Designing a minibinder against a DUF4174 protein

A loop tryptophan, with a broad ring for packing and a backbone available for hydrogen bonds, distinguishes this site on the DUF4174 domain-containing protein from Rhodobacterales. The binder is a helical 63-residue miniprotein.

Target sequence: MKIKLSVFTAVFVASLSGASLAQDVTVDPPAVVTVDPAQMIRPAAEVTLDEFLWIKRPVVVFADNPADPRYVEQMDLLTSRLDPLDERDVVIITDTDPKARSAVRQELRPRGFSLTVLTKDGTIIFRSPAPRSEREISAAIDAVPLRRQEIRDRLNTVRE

Starting binder: QDEFTPEERRELYREFVRMMSPEQRRQYARRFRRGGGNSEDFDLERAFEEYLEQQRRRRRRRQ

Predicted structure:
Amino acid sequence: MKIKLSVFTAVFVASLSGASLAQDVTVDPPAVVTVDPAQMIRPAAEVTLDEFLWIKRPVVVFADNPADPRYVEQMDLLTSRLDPLDERDVVIITDTDPKARSAVRQELRPRGFSLTVLTKDGTIIFRSPAPRSEREISAAIDAVPLRRQEIRDRLNTVRE
Amino acid sequence: QDEFTPEERRELYREFVRMMSPEQRRQYARRFRRGGGNSEDFDLERAFEEYLEQQRRRRRRRQ
């Protein structure tokens, strides 16, 4: 007996079945084994918040330009501790270009630097006008009822 | 006994959610928020448990 999902997950990264059934999909490392920043950090211009519903928790970092000291500090705080964020199904979304008018920016409507953290159901956990550590973000996520249920379910499965 | 490991369950959940349309995902989100975020009436969880049972049946038939 085999779960086709495990095999197709490794091939599925590139999207399409035909030519990519071969070893060509080995370019992207598995997110489970190592945390790849390119898989966790997405420019706002390339995504919508809806595509992450029920899959990921968006951590959205807004600034008016990429040289904003608060943006630089926030990204350093996040990228220095990607594993705890990945464990919580976080996706980091960046937007340093207000003129692009990304769908993410139009929905969340930030001013200047802004950190916004959302649940899997699209609810805002908090907004901050200043950088926050990974530990602060993780603590806020862990207090949400759905996250507490996820943790309980994992413990029960492991103890089985 | 054909229980899925935690890792297998997480991957099956991602597959299950990705098969839904964006509108279906929004519909589940709206219902969840109207229930106050209470897991007792979490329709998505019930739908996923049905999907898991289908996957267990497929695993058994291949043995």

Every structure and binding verdict here comes from computation, not experiment. Initially, the binder's Tyr13, Val17, Arg25, Tyr28, Ala29, Phe32, Phe42 and Leu44 gather around that tryptophan, the target's Trp54. Each candidate is made from and compared with the current lead, which at first is the starting binder. All changes are to the binder.

1. What does P6D + E15R do? It is predicted to be very harmful. In the first helix, Pro6 rests against the target's Thr157, while Glu15 has no lasting contact. The candidate cannot be placed reliably on the target, so whether either new charge is responsible remains open.

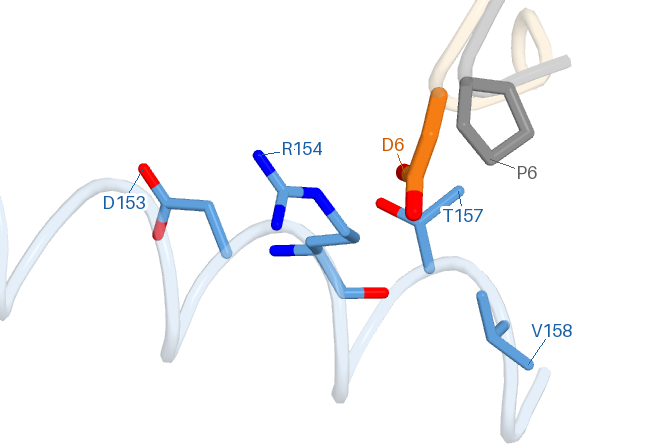
P6D overlaid on the earlier pose near the target's Asp153, Arg154, Thr157 and Val158, with the old side chain gray, the new one orange and target residues blue. Each close-up shows one of several predicted models, with close polar atoms joined by dashes; only those that persist from model to model count as bonds in the text.

2. How does Y13F + F42N compare? The pair is predicted to be harmless, with no real gain, and the current lead stays. Tyr13 hydrogen-bonds to the backbone of the target's Trp54. In a different pose, Phe13, which lacks the hydroxyl, packs against Trp54 and Leu155 instead. The binder's loop loses Phe42's contact with Trp54, and Asn42 only grazes the target's Ile151. The new packing may offset the losses.

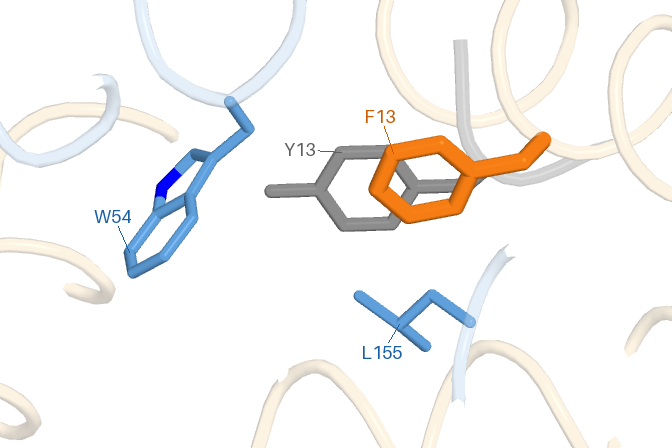
Y13F beside the target's Trp54 and Leu155.

3. What follows from P6Y + R26W + R59F? This set is predicted to be harmful. It replaces Pro6 beside the target's Thr157 and removes the second helix's salt bridge from Arg26 to the target's Asp50; Arg59 has no regular partner. Tryptophan cannot supply that charge, a plausible cost, but no dependable pose emerges to confirm it.

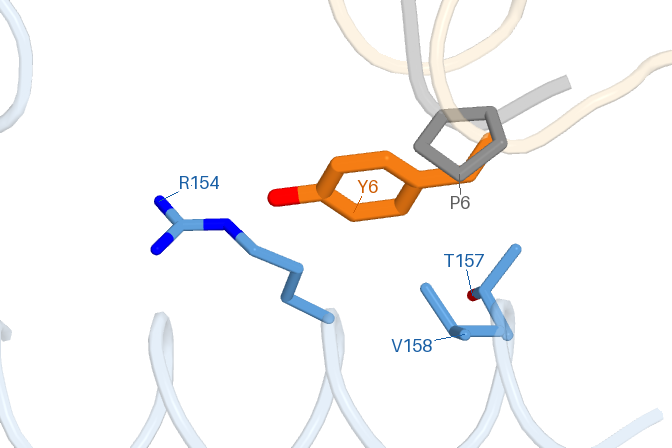
P6Y overlaid on the earlier pose near the target's Arg154, Thr157 and Val158.

4. And R26W + Y28L? The prediction is that it is very harmful, and the binder's placement becomes uncertain. The salt bridge to the target's Asp50 is again impossible, and leucine replaces the Tyr28 ring that lies against Trp54. Either loss could matter.

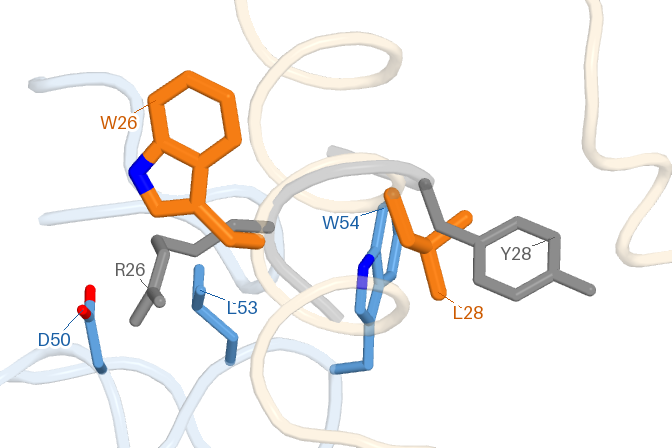
R26W + Y28L overlaid on the earlier pose near the target's Asp50, Leu53 and Trp54.

5. Where does R18K + S39T leave the design? It is predicted to be helpful and becomes the current lead. Lys18, like the arginine before it, just brushes the target's Ile55. In the binder's loop, Ser39 only skims the target's Gln149, whereas Thr39 packs against Leu146. Threonine's extra methyl may suit that greasy neighbour, though the pose also differs and neither change is tested alone.

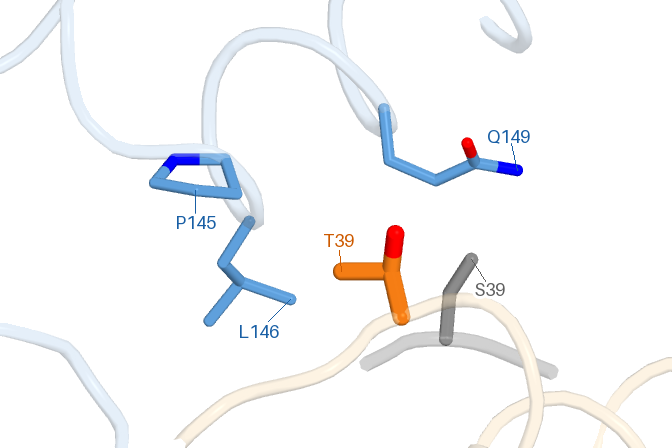
S39T beside the target's Pro145, Leu146 and Gln149.

6. What is the effect of P6A + P22V? The pair is predicted to be very helpful and is carried forward. Neither proline holds a contact in the current lead. In a new pose, Ala6 packs against the target's Arg154, and Val22, in the second helix, against Asp50. Replacing prolines may also ease backbone constraints in the helices, but the credit cannot be divided.

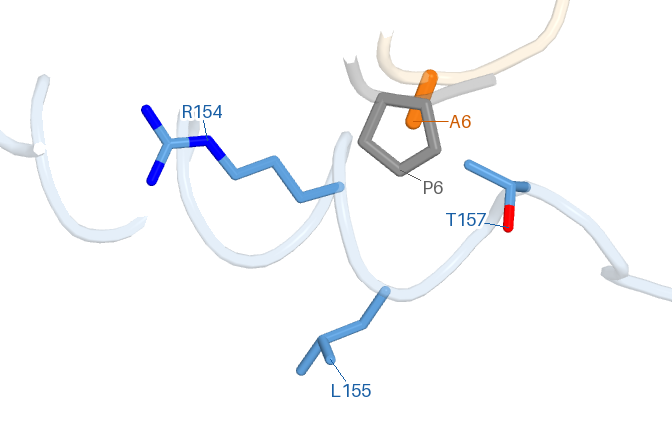
P6A beside the target's Arg154, Leu155 and Thr157.

7. How does E11F + L44M fare? It is predicted to be very harmful. Met44, in the third helix, packs against the target's Trp54 as Leu44 does. Glu11 has no steady partner, but Phe11 meets the target's Pro29 and Pro30 in a shifted pose. The binder's Phe4 and Leu12 also reach Pro29, and its Arg62 pairs with Asp28, while its Glu45 loses a hydrogen bond to Gln149. Extra contacts outside the main site apparently need not improve a design.

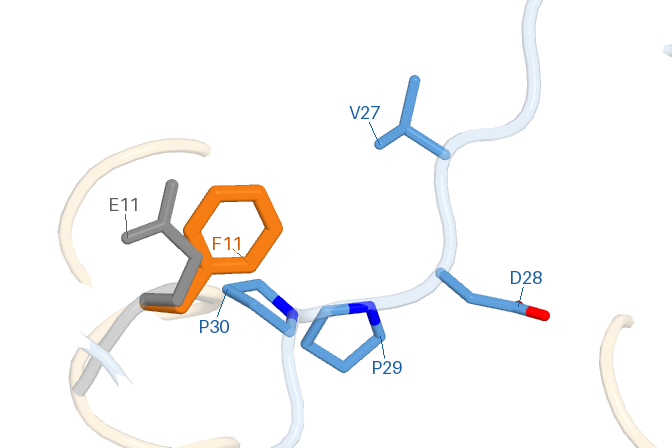
E11F near the target's Val27, Asp28, Pro29 and Pro30, with the old binder laid onto the new pose.

8. What about R26K + Y28F + F42I? Together these are predicted to be very harmful. Lys26 retains arginine's salt bridge to the target's Asp50 and its packing against Leu53, and Phe28 stays on Trp54 while also reaching Ile3. Ile42, however, loses Phe42's contacts with Trp54 and Leu146. As the pose shifts, the binder's Thr39 leaves Pro145 and its Glu45 lets go of Gln149. Lost packing around the loop may contribute, although candidate 2 tolerates losing Phe42 in another setting.

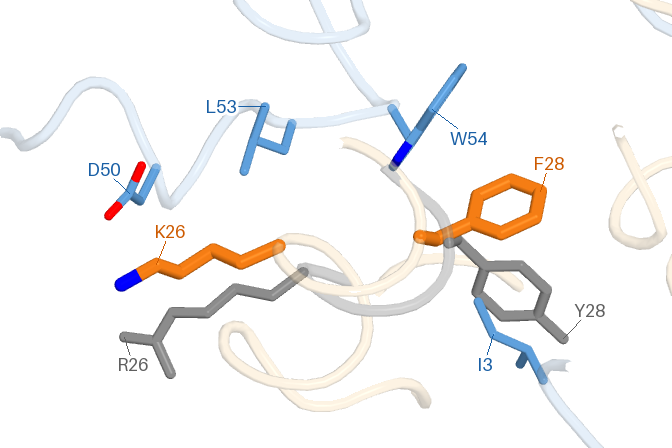
R26K + Y28F near the target's Ile3, Asp50, Leu53 and Trp54, with the old binder laid onto the new pose.

9. What happens with R25V + R33N? The result is predicted to be very harmful, with no trustworthy pose. In the current lead, Arg25 hydrogen-bonds to the target's backbone at Asp50, Glu51 and Leu53, and packs against Leu53 and Trp54. Arg33 bonds to the backbone of the target's Asp121. Valine has neither arginine's reach nor its side-chain hydrogen-bond donors, making position 25 a likely cause.

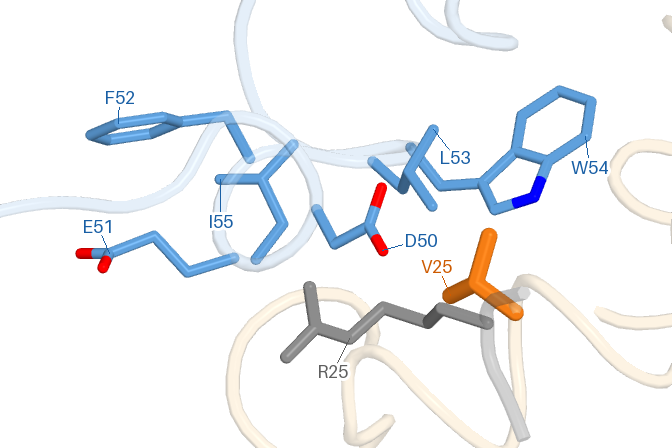
R25V overlaid on the earlier pose near the target's Asp50 through Ile55.

10. How is R10Q + F32Y + R33N judged? It is predicted to be very harmful. Arg10's faint contact with the target's Arg154 disappears, while Asn33 preserves the bond to Asp121's backbone. In a different pose, Tyr32 keeps Phe32's contacts with Trp54 and Asp121 but trades Leu146 for Arg148. A hydroxyl may fit poorly beside leucine, yet these modest differences do not clearly explain so large a decline.

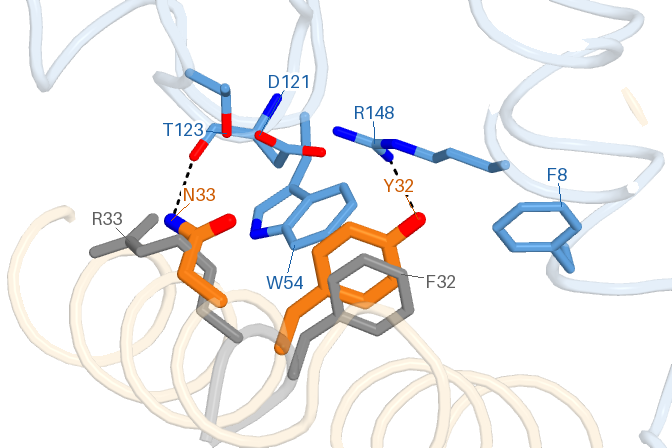
F32Y + R33N near the target's Phe8, Trp54, Asp121, Thr123 and Arg148, with the old binder laid onto the new pose.

11. What comes of E11H + A29Y? This candidate is predicted to be very harmful and has no settled placement. Glu11 makes no consistent contact, but Ala29's small methyl sits directly against the target's Trp54. A tyrosine ring may simply not fit there.

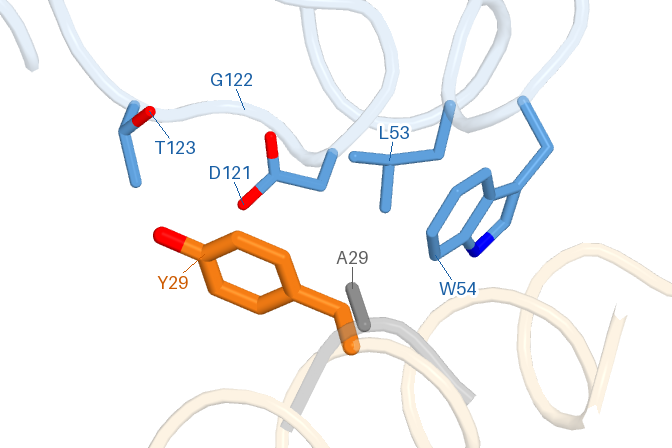
A29Y overlaid on the earlier pose near the target's Leu53, Trp54, Asp121, Gly122 and Thr123.

12. How does R10L + R25A turn out? It too is predicted to be very harmful, leaving the pose in doubt. Arg10 only grazes the target's Arg154, whereas Arg25 bonds along the loop leading to Trp54. Alanine cannot reproduce those side-chain bonds, which points to position 25 without isolating it.

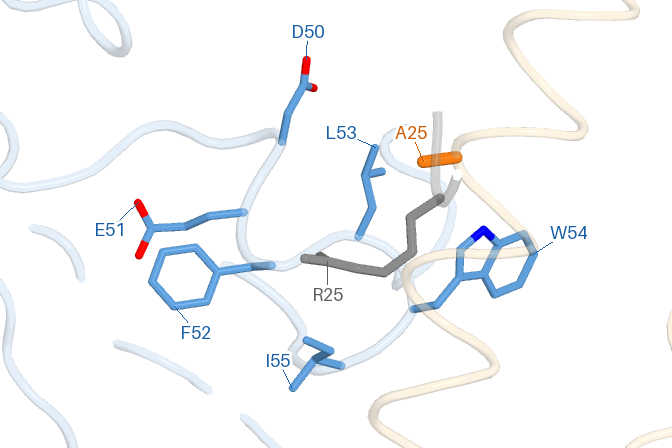
R25A overlaid on the earlier pose near the target's Asp50 through Ile55.

13. What is expected of A29L + F42L? The pair is predicted to be very harmful. Both original residues touch the target's Trp54, and Phe42 also meets Leu146. Leucine is hydrophobic too, but may be too bulky at 29 and lack the needed flat face at 42. No reliable pose is available to check.

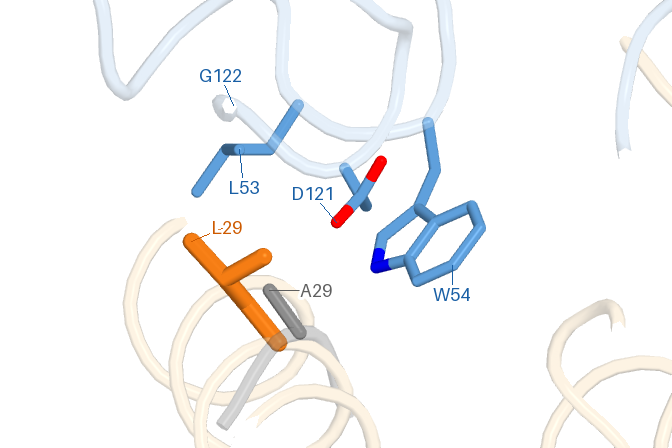
A29L overlaid on the earlier pose near the target's Leu53, Trp54, Asp121 and Gly122.

14. Where does E11D + V17N stand? These changes are predicted to be very harmful, and the binder finds no convincing position. Residue 11 stays acidic and has no established contact to lose. Val17 packs against the target's Trp54 and Ile55, a nonpolar surface that probably suits asparagine's amide poorly.

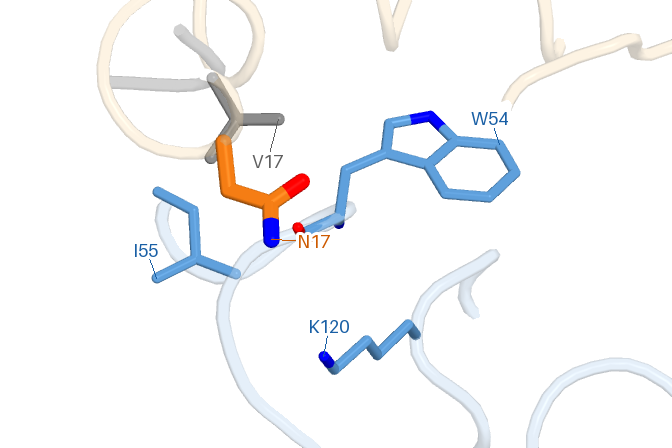
V17N overlaid on the earlier pose near the target's Trp54, Ile55 and Lys120.

15. What does E7S + R25D + A29I produce? A very harmful effect is predicted, again without a credible pose. Glu7 has no stable partner. Asp25 would replace arginine's hydrogen-bond donors with a negative charge near the target's Asp50 and Glu51, while Ile29 could crowd Trp54. Both readings fit the other substitutions at these positions.

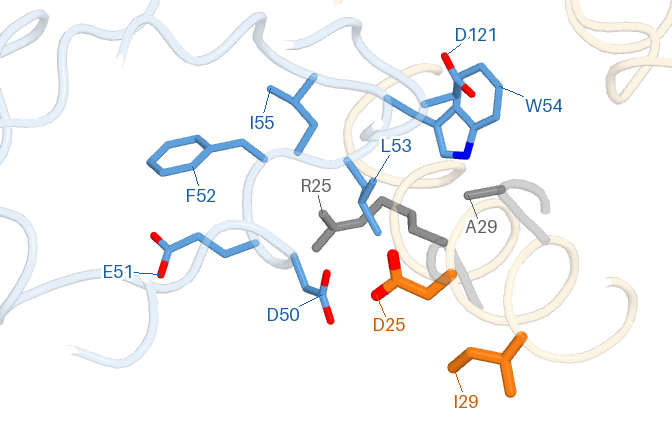
R25D + A29I overlaid on the earlier pose near the target's Asp50 through Ile55 and Asp121.

16. How does Q24E + L44F + E45L perform? It is predicted to be helpful and becomes the current lead. Residue 24 makes no sustained contact before or after. Phe44 takes over Leu44's packing against the target's Trp54, and Leu45 packs against Gln149 where Glu45 made a hydrogen bond. A broader ring and the removal of an acid initially near the target's Asp153 could both help. The binder's Arg9 also comes near the like-charged Arg154, a possible cost.

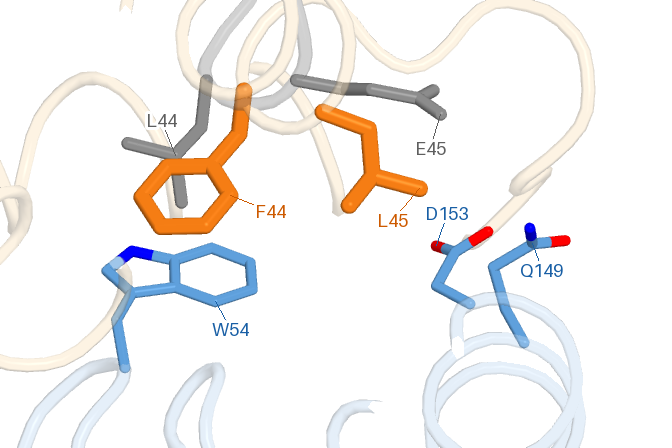
L44F + E45L beside the target's Trp54, Gln149 and Asp153.

Candidate 16 is the best design overall, with a confidently modelled interface and far better predicted binding than the start. It carries P6A + R18K + P22V + Q24E + S39T + L44F + E45L.

Final binder: QDEFTAEERRELYREFVKMMSVEERRQYARRFRRGGGNTEDFDFLRAFEEYLEQQRRRRRRRQ

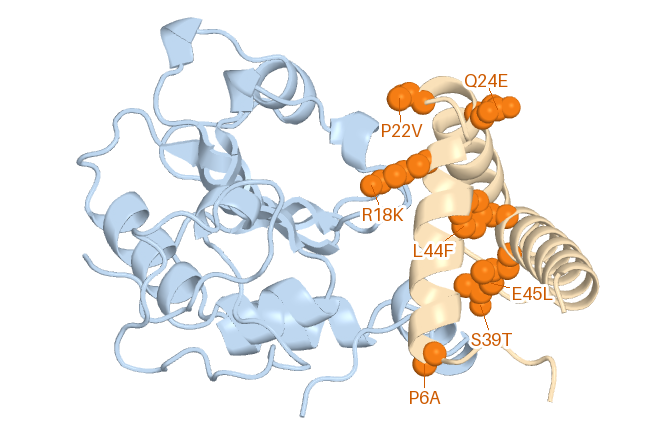
The final complex, with the target pale blue, the binder pale orange and side chains that differ from the start shown as orange spheres.

What does this target want? The predictions favor enclosing its Trp54 with aromatic rings at binder positions 13, 28, 32, 42 and 44, nonpolar Val17 and small Ala29. They favor arginine at 25 to bond with the backbone of the target's Glu51 and Leu53, and a positive charge at 26 opposite Asp50, where Val22 also packs. Binder position 33 supplies a hydrogen bond to Asp121's backbone.

At the edge of the site, the favored design sets Thr39 against the target's Leu146 and Gln149, Leu45 against Gln149 and Phe48 against Leu155. Its Arg9 and Arg10 bond to the backbone of the target's Asp153 and Asn156, respectively.

The predictions argue against replacing Arg25, enlarging Ala29, making position 17 polar, putting tryptophan at 26, or drawing the binder toward the target's Pro29 and Pro30. Because every candidate combines changes, each single-position preference remains an inference.